Designing a nanobody against an EndoU domain-containing protein

Target, from the Ruminiclostridium herbifermentans EndoU domain-containing protein: MENKILYGERSNGNKLIGGHSPQINNANPNYAVEVISENADGTKVVKFTTQYSNGNLAKIKTSTLFPENWSNKNIIDSIKTVGDTPPIGVRDNLTLHRGIVNGVEIDVIKDGNNVISGYPTGGKLTPGFNPVK

Starting nanobody: QVQLVESGGGLVQAGGSLRLSCAASGYKFGIWWMGWFRQAPGKEREGVAAMTRIHLKTLYADSVKGRFTISRDKGKNTVYLQMDSLKPEDTATYYCAAESGDKRTSDRLQWGQGTQVTVSS

Co-folded model of the target and the binder:
């Protein structure tokens, strides 16, 4: 879970899922990154690829990264904090949670009590969830 | 819609070289990423090399590092894969991939038709 959120992981067909840490940048020799835009809250929209542990390159992914000054610990702690709030949406057995931590809006997706995803919104709605009243 | 046309494949002896080309057309907003993938029969398609548009950062699969070089013509929407010191295990269909357009959250790649590379021992 943490490695997926921070650095991304391989899914079926070499698709890359996750990857939201500011450590995803061109100074990291295992990543190739193109910055598309920078949001007012310090988050960045990027396109990137990486090499998986099996030696293959990932397919290119668009992702929103947490601000450069956020540590990986702060990212994970913030995701857990947002995940502990009441959900704002549902899809099947998944819940969507949203909160602002240190000026960054974060979406967290849970399956029951398990966090399965967390990322900055970048001002964009997470699709596919029905609102909770 | 982007169209990608690969060329330069063929039959070559082990230790030989080939240069693949991929020409891109039909895009509105430029090409954000270009890369090369390959697929051998019965295997998953794997990434080989990728290049960013602005910073020209390259990334290679471990299996090809030091032997393959991705490059790009600045004045043309053409990406190349120089393949040196070819091995029989490099035998595969090679595909160009690109992402073009203005969609900032799009992960959809456009694919070429592929070009066959066969390396005999």
């Amino acid at each position: 879970m943490e490695n997926k959120i921070l650095y991304g992981e391989r899914s079926n067909g070499n698709k890359l899922i996750g990857g939201h840490s500011p450590q995803i940048n061109n100074a990291n020799p295992n990543y190739a990154v193109e910055v598309i835009s920078e949001n007012a809250d310090g988050t960045k929209v990027v396109k990137f690829t990486t090499q998986y542990s099996n030696g293959n390159l990932a397919k290119i992914k668009t992702s929103t990264l947490f601000p450069e000054n956020w540590s990986n610990k702060n990212i994970i702690d913030s995701i857990k904090t947002v995940g502990d709030t009441p959900p704002i949406g549902v899809r099947d057995n998944l819940t969507l949670h949203r909160g602002i931590v240190n000026g960054v809006e974060i979406d967290v997706i849970k399956d029951g009590n398990n966090v399965i995803s967390g990322y900055p919104t970048g001002g964009k709605l997470t699709p596919g969830f029905n609102p909770v009243k | 819609q982007v169209q990608l046309v690969e060329s330069g494949g063929g039959l070559v002896q082990a230790g030989g070289s080939l240069r693949l080309s991929c020409a891109a057309s039909g895009y509105k907003f430029g090409i954000w990423w270009m890369g090369w993938f390959r697929q051998a029969p019965g295997k998953e398609r794997e990434g080989v090399a990728a290049m960013t548009r602005i910073h020209l950062k390259t990334l290679y699969a471990d299996s090809v590092k030091g032997r393959f070089t991705i490059s790009r013509d600045k004045g043309k929407n053409t990406v190349y894969l120089q393949m040196d010191s070819l091995k029989p295990e490099d035998t595969a269909t090679y595909y160009c991939a690109a992402e073009s357009g203005d969609k900032r959250t799009s992960d959809r790649l456009q694919w070429g038709q592929g070009t066959q590379v066969t390396v005999s021992s």

The site consists of target strands and adjoining loops. The nanobody's CDR2 lies along target N30 to E34, CDR1 reaches target I36 and I60, and E99 in CDR3 forms a salt bridge with target K47. Numbering is sequential along each chain.

All structures here are predicted, and every verdict on binding is computed from them rather than measured. Each design modifies the incumbent, the best so far, and is compared with it.

Problem: What does L59Y/L109Y, in CDR2 and CDR3, do to the starting nanobody?

Solution: It is predicted to bind far worse, with no reliable placement on the target. Binder L59 nestles among target N30, Y31, A32, T49, T50 and L57, while binder L109 touches target I60. Tyrosine may be too bulky at either position.

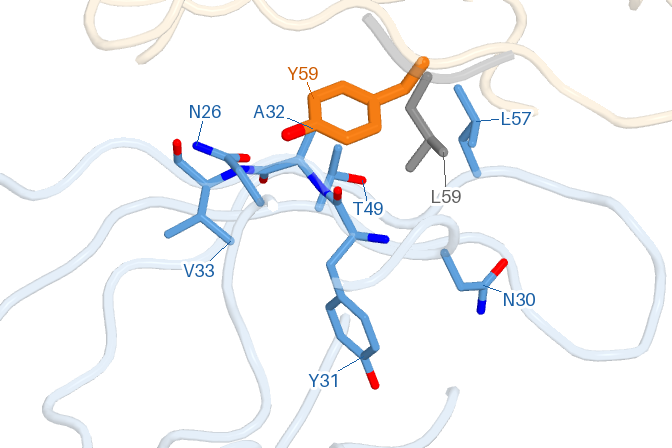
L59Y is overlaid on the earlier pose, old side chain gray and new orange, with target residues including A32, T49 and L57 in blue. These views use one predicted model apiece and draw its polar contacts as dashes; the discussion ignores those that don't recur across predictions.

Problem: How does K103H/T105G in CDR3 fare?

Solution: Predicted binding is about unchanged, and the incumbent stays. Either side chain at 103 only grazes target K47, and G105 gives up just a marginal contact with target K124.

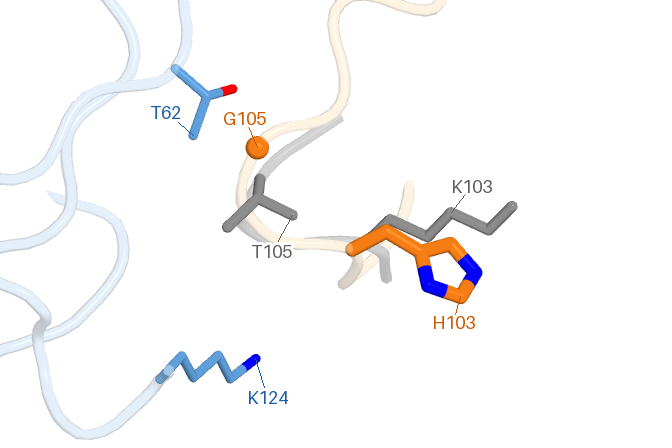
K103H/T105G is shown with target T62 and K124.

Problem: What about H55F/L59T/D107T?

Solution: This is computed to be highly unfavorable, leaving no dependable pose. Binder H55 and D107 contribute little contact, so suspicion falls on putting a smaller, polar threonine in place of the well-packed L59.

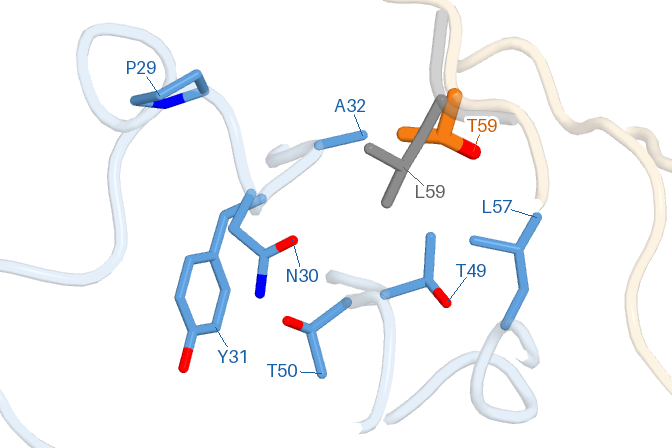
L59T is overlaid on the earlier pose near target A32, T49 and L57.

Problem: What follows from W33Y/L59H?

Solution: The pair is expected to hurt badly, and the bound arrangement becomes uncertain. Binder W33 touches target A32, V33, K47, F48, T49 and I60, so both replacements alter broadly engaged side chains, and either could be responsible.

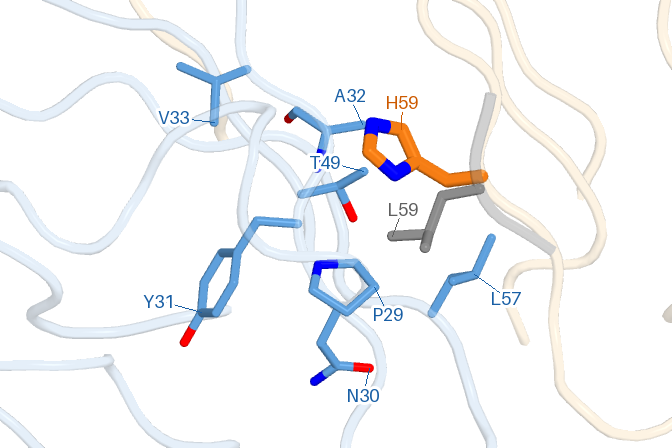
L59H is overlaid on the earlier pose near target Y31, A32 and T49.

Problem: How does L59P/L109F compare?

Solution: It is predicted to bind far more weakly, without a credible pose. Proline lacks leucine's reach and constrains the backbone, although the larger binder F109 might also fit poorly beside target I60.

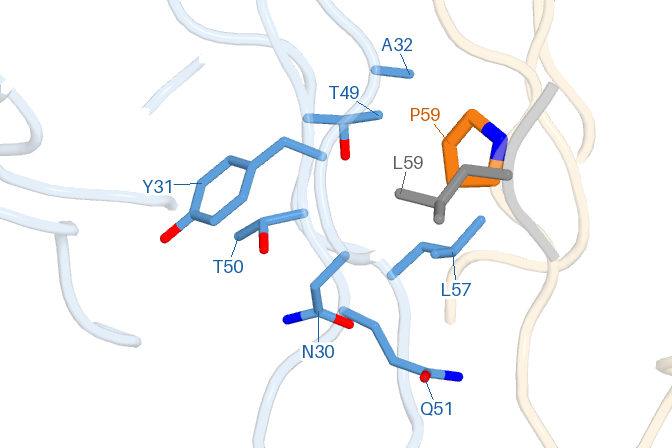
L59P is overlaid on the earlier pose near target T49, T50 and L57.

Problem: What is the effect of K57R/L59P/R104I?

Solution: Predicted binding is far worse, again with no settled placement. Besides removing L59, this design replaces binder K57, which hydrogen-bonds to the backbone of target N26 and Y31. Binder R104 has only glancing contacts, making the CDR2 replacements likelier causes.

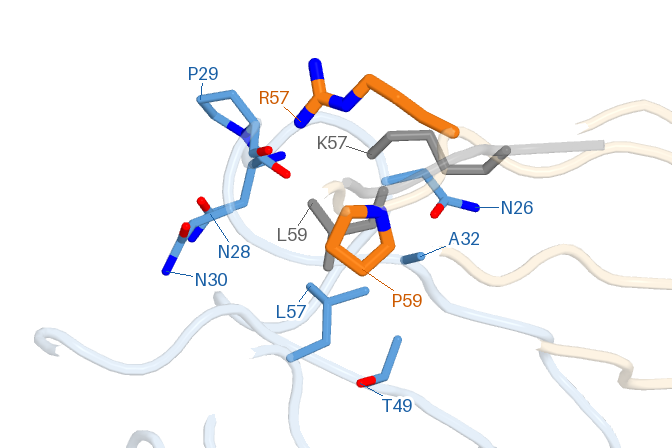
K57R/L59P is overlaid on the earlier pose near target N26, A32 and T49.

Problem: What does S100R/R104K/T105Y do in CDR3?

Solution: It is predicted to bind better and becomes the incumbent. Where R104 only skimmed the surface, K104 rests against target I36 and V45 and hydrogen-bonds to target S37. Binder Y105 lies against target K124, whose long side chain can suit an aromatic ring. Binder R100 merely brushes target K47, though no replacement is tested alone.

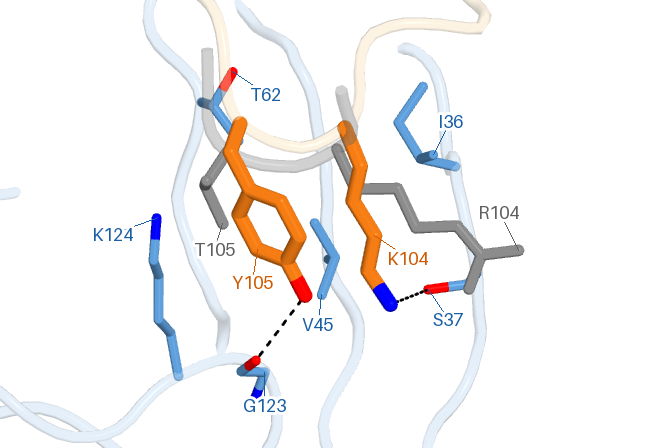
R104K/T105Y is shown with target I36, S37, V45 and K124.

Problem: How does R53F/H55K/L59R in CDR2 fare?

Solution: It is computed to be strongly unfavorable, and no trustworthy pose emerges. Binder R53 bonds to target E34 through backbone, and binder H55 is peripheral. Putting a long, charged arginine into L59's snug site is a plausible cause.

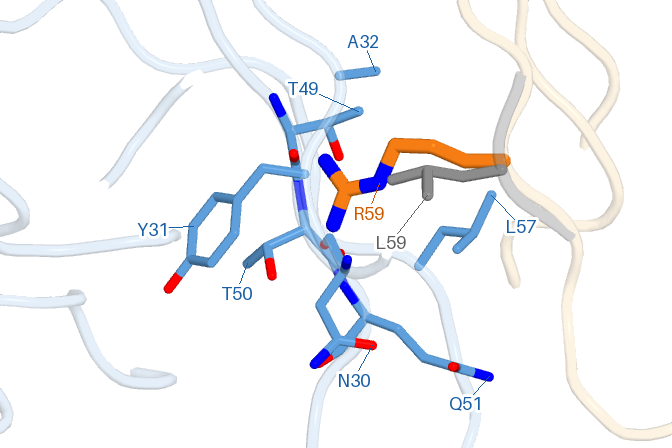
L59R is overlaid on the earlier pose near target A32, T49 and L57.

Problem: What happens with W32V/W33Y in CDR1?

Solution: This design is predicted to bind more tightly and takes over as incumbent. The smaller residues keep the tryptophans' contacts, V32 with target E34 and I36, and Y33 with target T49 and I60. Binder T52 and H55 gain hydrogen bonds to target E34 while binder R53 loses its own, and binder K104 loosens from target I36 and S37. Less bulk may let CDR2 settle differently. Tolerance of Y33 here also points to L59H as the earlier liability.

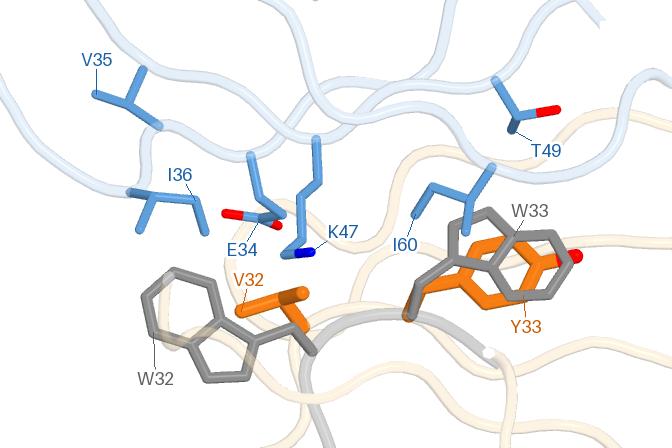
W32V/W33Y is shown with target E34, I36, T49 and I60.

Problem: What about R53I/K57L/E99R?

Solution: These replacements are expected to hurt greatly, and the pose is unresolved. Leucine cannot reproduce binder K57's hydrogen bonds to the backbone of target N26, N28 and Y31. E99R also turns the salt-bridge partner of target K47 into a like charge. Either could explain the loss.

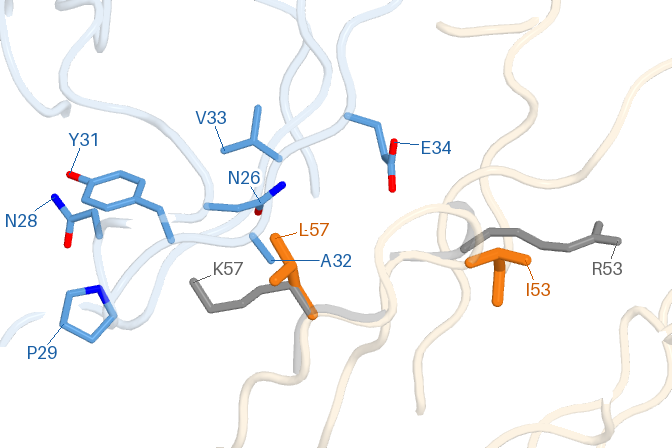
R53I/K57L is overlaid on the earlier pose near target N26, Y31 and E34.

Problem: How does R53L/H55A/K103D compare?

Solution: It is predicted to bind far better and is the new incumbent. Binder L53 gains a backbone hydrogen bond with target E34, and A55 keeps one despite shedding histidine's side-chain contacts. Position 103 trades contact with target V45 for a backbone bond to target K47. Binder S106 gains backbone bonds to target K47 and T62, and binder E44 bonds to target N14, while binder T52 loses its bond to target E34. Better loop seating and less positive charge near the target's lysines may both contribute.

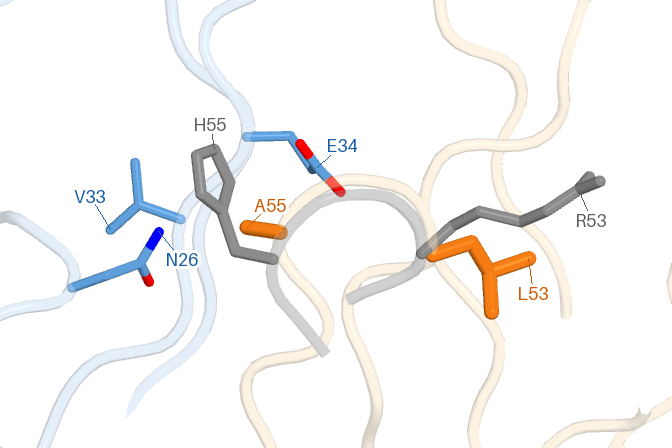
R53L/H55A is shown with target N26, V33 and E34.

Problem: What does A50Y/I54N/K104M do?

Solution: It is computed to be very unfavorable despite new contacts. Y50 presses against target T49 and L57 and bonds to the target A58 backbone, N54 adds a bond to target E34, and M104 meets target V45. Binder Y33 also gains contacts. However, binder F37, E44 and L59 lose contacts with target K59, N14 and L57, respectively. The bulky tyrosine may displace established packing.

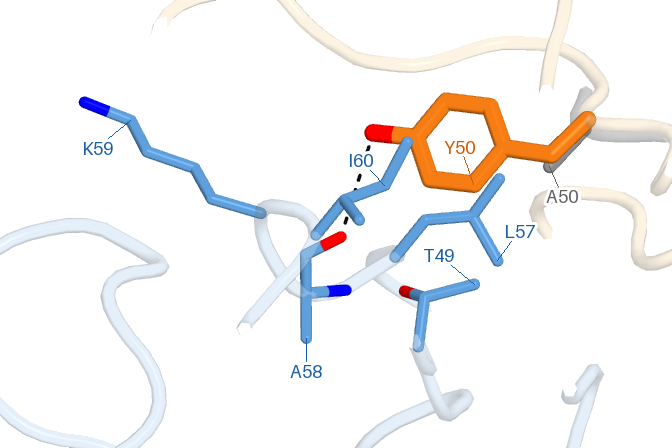
A50Y is shown with target T49, L57, A58 and K59.

Problem: What follows from T52K/S106E?

Solution: Much weaker binding is predicted, with no convincing pose. Binder T52 sits against target A32 and V33, and binder S106 makes backbone bonds with target K47 and T62. Such close approaches may leave no room for long, charged side chains.

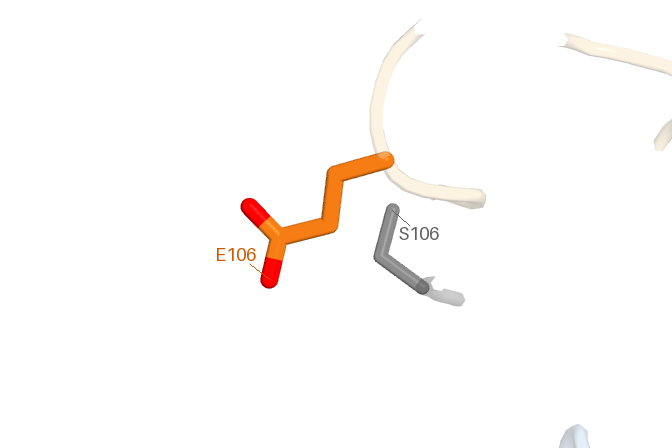
S106E is overlaid on the earlier pose, with no target residue near enough to draw.

Problem: How does V32N/K57Y/Y105E fare?

Solution: It is predicted to bind much worse. Binder N32 retains valine's contacts, and E105 swaps packing and a backbone bond for a salt bridge with target K124. Binder Y57 still touches target N26 and A32 but lacks lysine's hydrogen bonds, a likely cost. Binder E44, E99 and D103 also lose contacts.

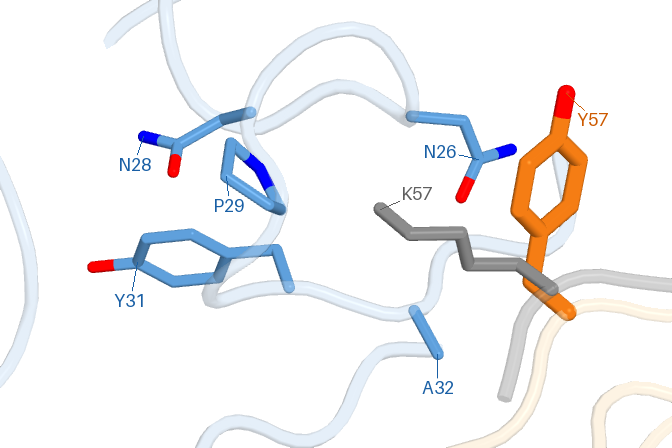
K57Y is shown with target N26, N28, Y31 and A32.

Problem: What is the effect of T52H/E99D/K104S?

Solution: It is expected to hurt severely, leaving the placement uncertain. Histidine may crowd target A32 and V33, and the shorter aspartate may fail to reach target K47. Binder K104 has only faint contacts to lose.

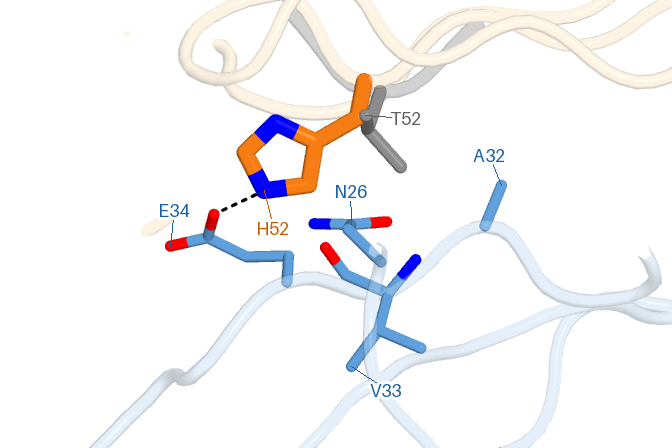
T52H is shown with target A32, V33 and E34.

Problem: What happens with V32I/L53F/R100V?

Solution: The computed effect is roughly neutral, so the incumbent stays. Binder I32 touches target K47 instead of I36, and V100 remains marginal. Binder F53 loses the backbone bond with target E34, perhaps offset by binder T52, which bonds to that glutamate while leaving target V33.

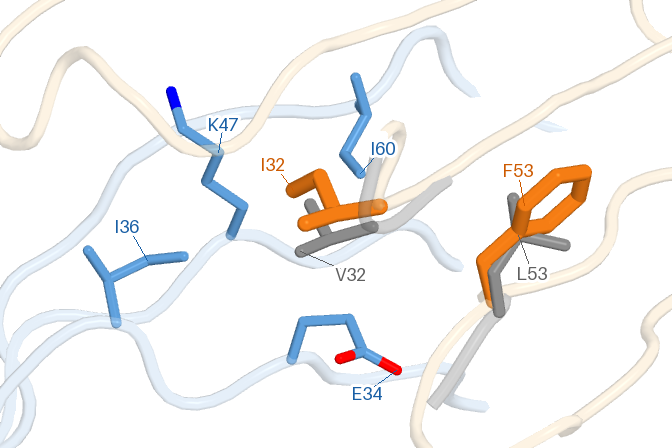
V32I/L53F is shown with target E34, I36 and K47.

The best design carries W32V/W33Y/R53L/H55A/S100R/K103D/R104K/T105Y. It has a confidently modelled interface and is predicted to bind far better than the start.

Final nanobody: QVQLVESGGGLVQAGGSLRLSCAASGYKFGIVYMGWFRQAPGKEREGVAAMTLIALKTLYADSVKGRFTISRDKGKNTVYLQMDSLKPEDTATYYCAAERGDDKYSDRLQWGQGTQVTVSS

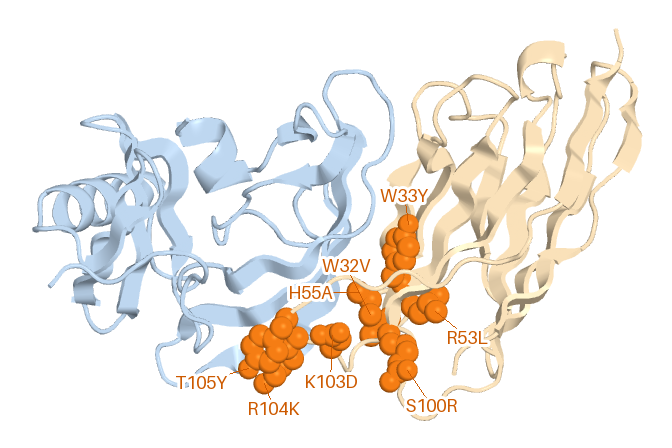
The final complex shows the target in pale blue, the binder in pale orange and the changed side chains as orange spheres.

The predictions favor a binder that keeps L59 against target A32, T49 and L57, K57 donating hydrogen bonds to the target backbone, and E99, joined by D107, pairing with target K47. They favor compact residues at binder 52 and 106, and backbone bonds from binder 53 to 55 to target E34. Valine and tyrosine at binder 32 and 33, leucine at 53, alanine at 55, aspartate at 103 and tyrosine at 105 are supported only in combination.

The predictions argue against replacing binder L59, K57 or E99, or enlarging binder A50, T52 or S106, although each such replacement comes alongside others. New contacts appear unable to make up for disturbing these established ones.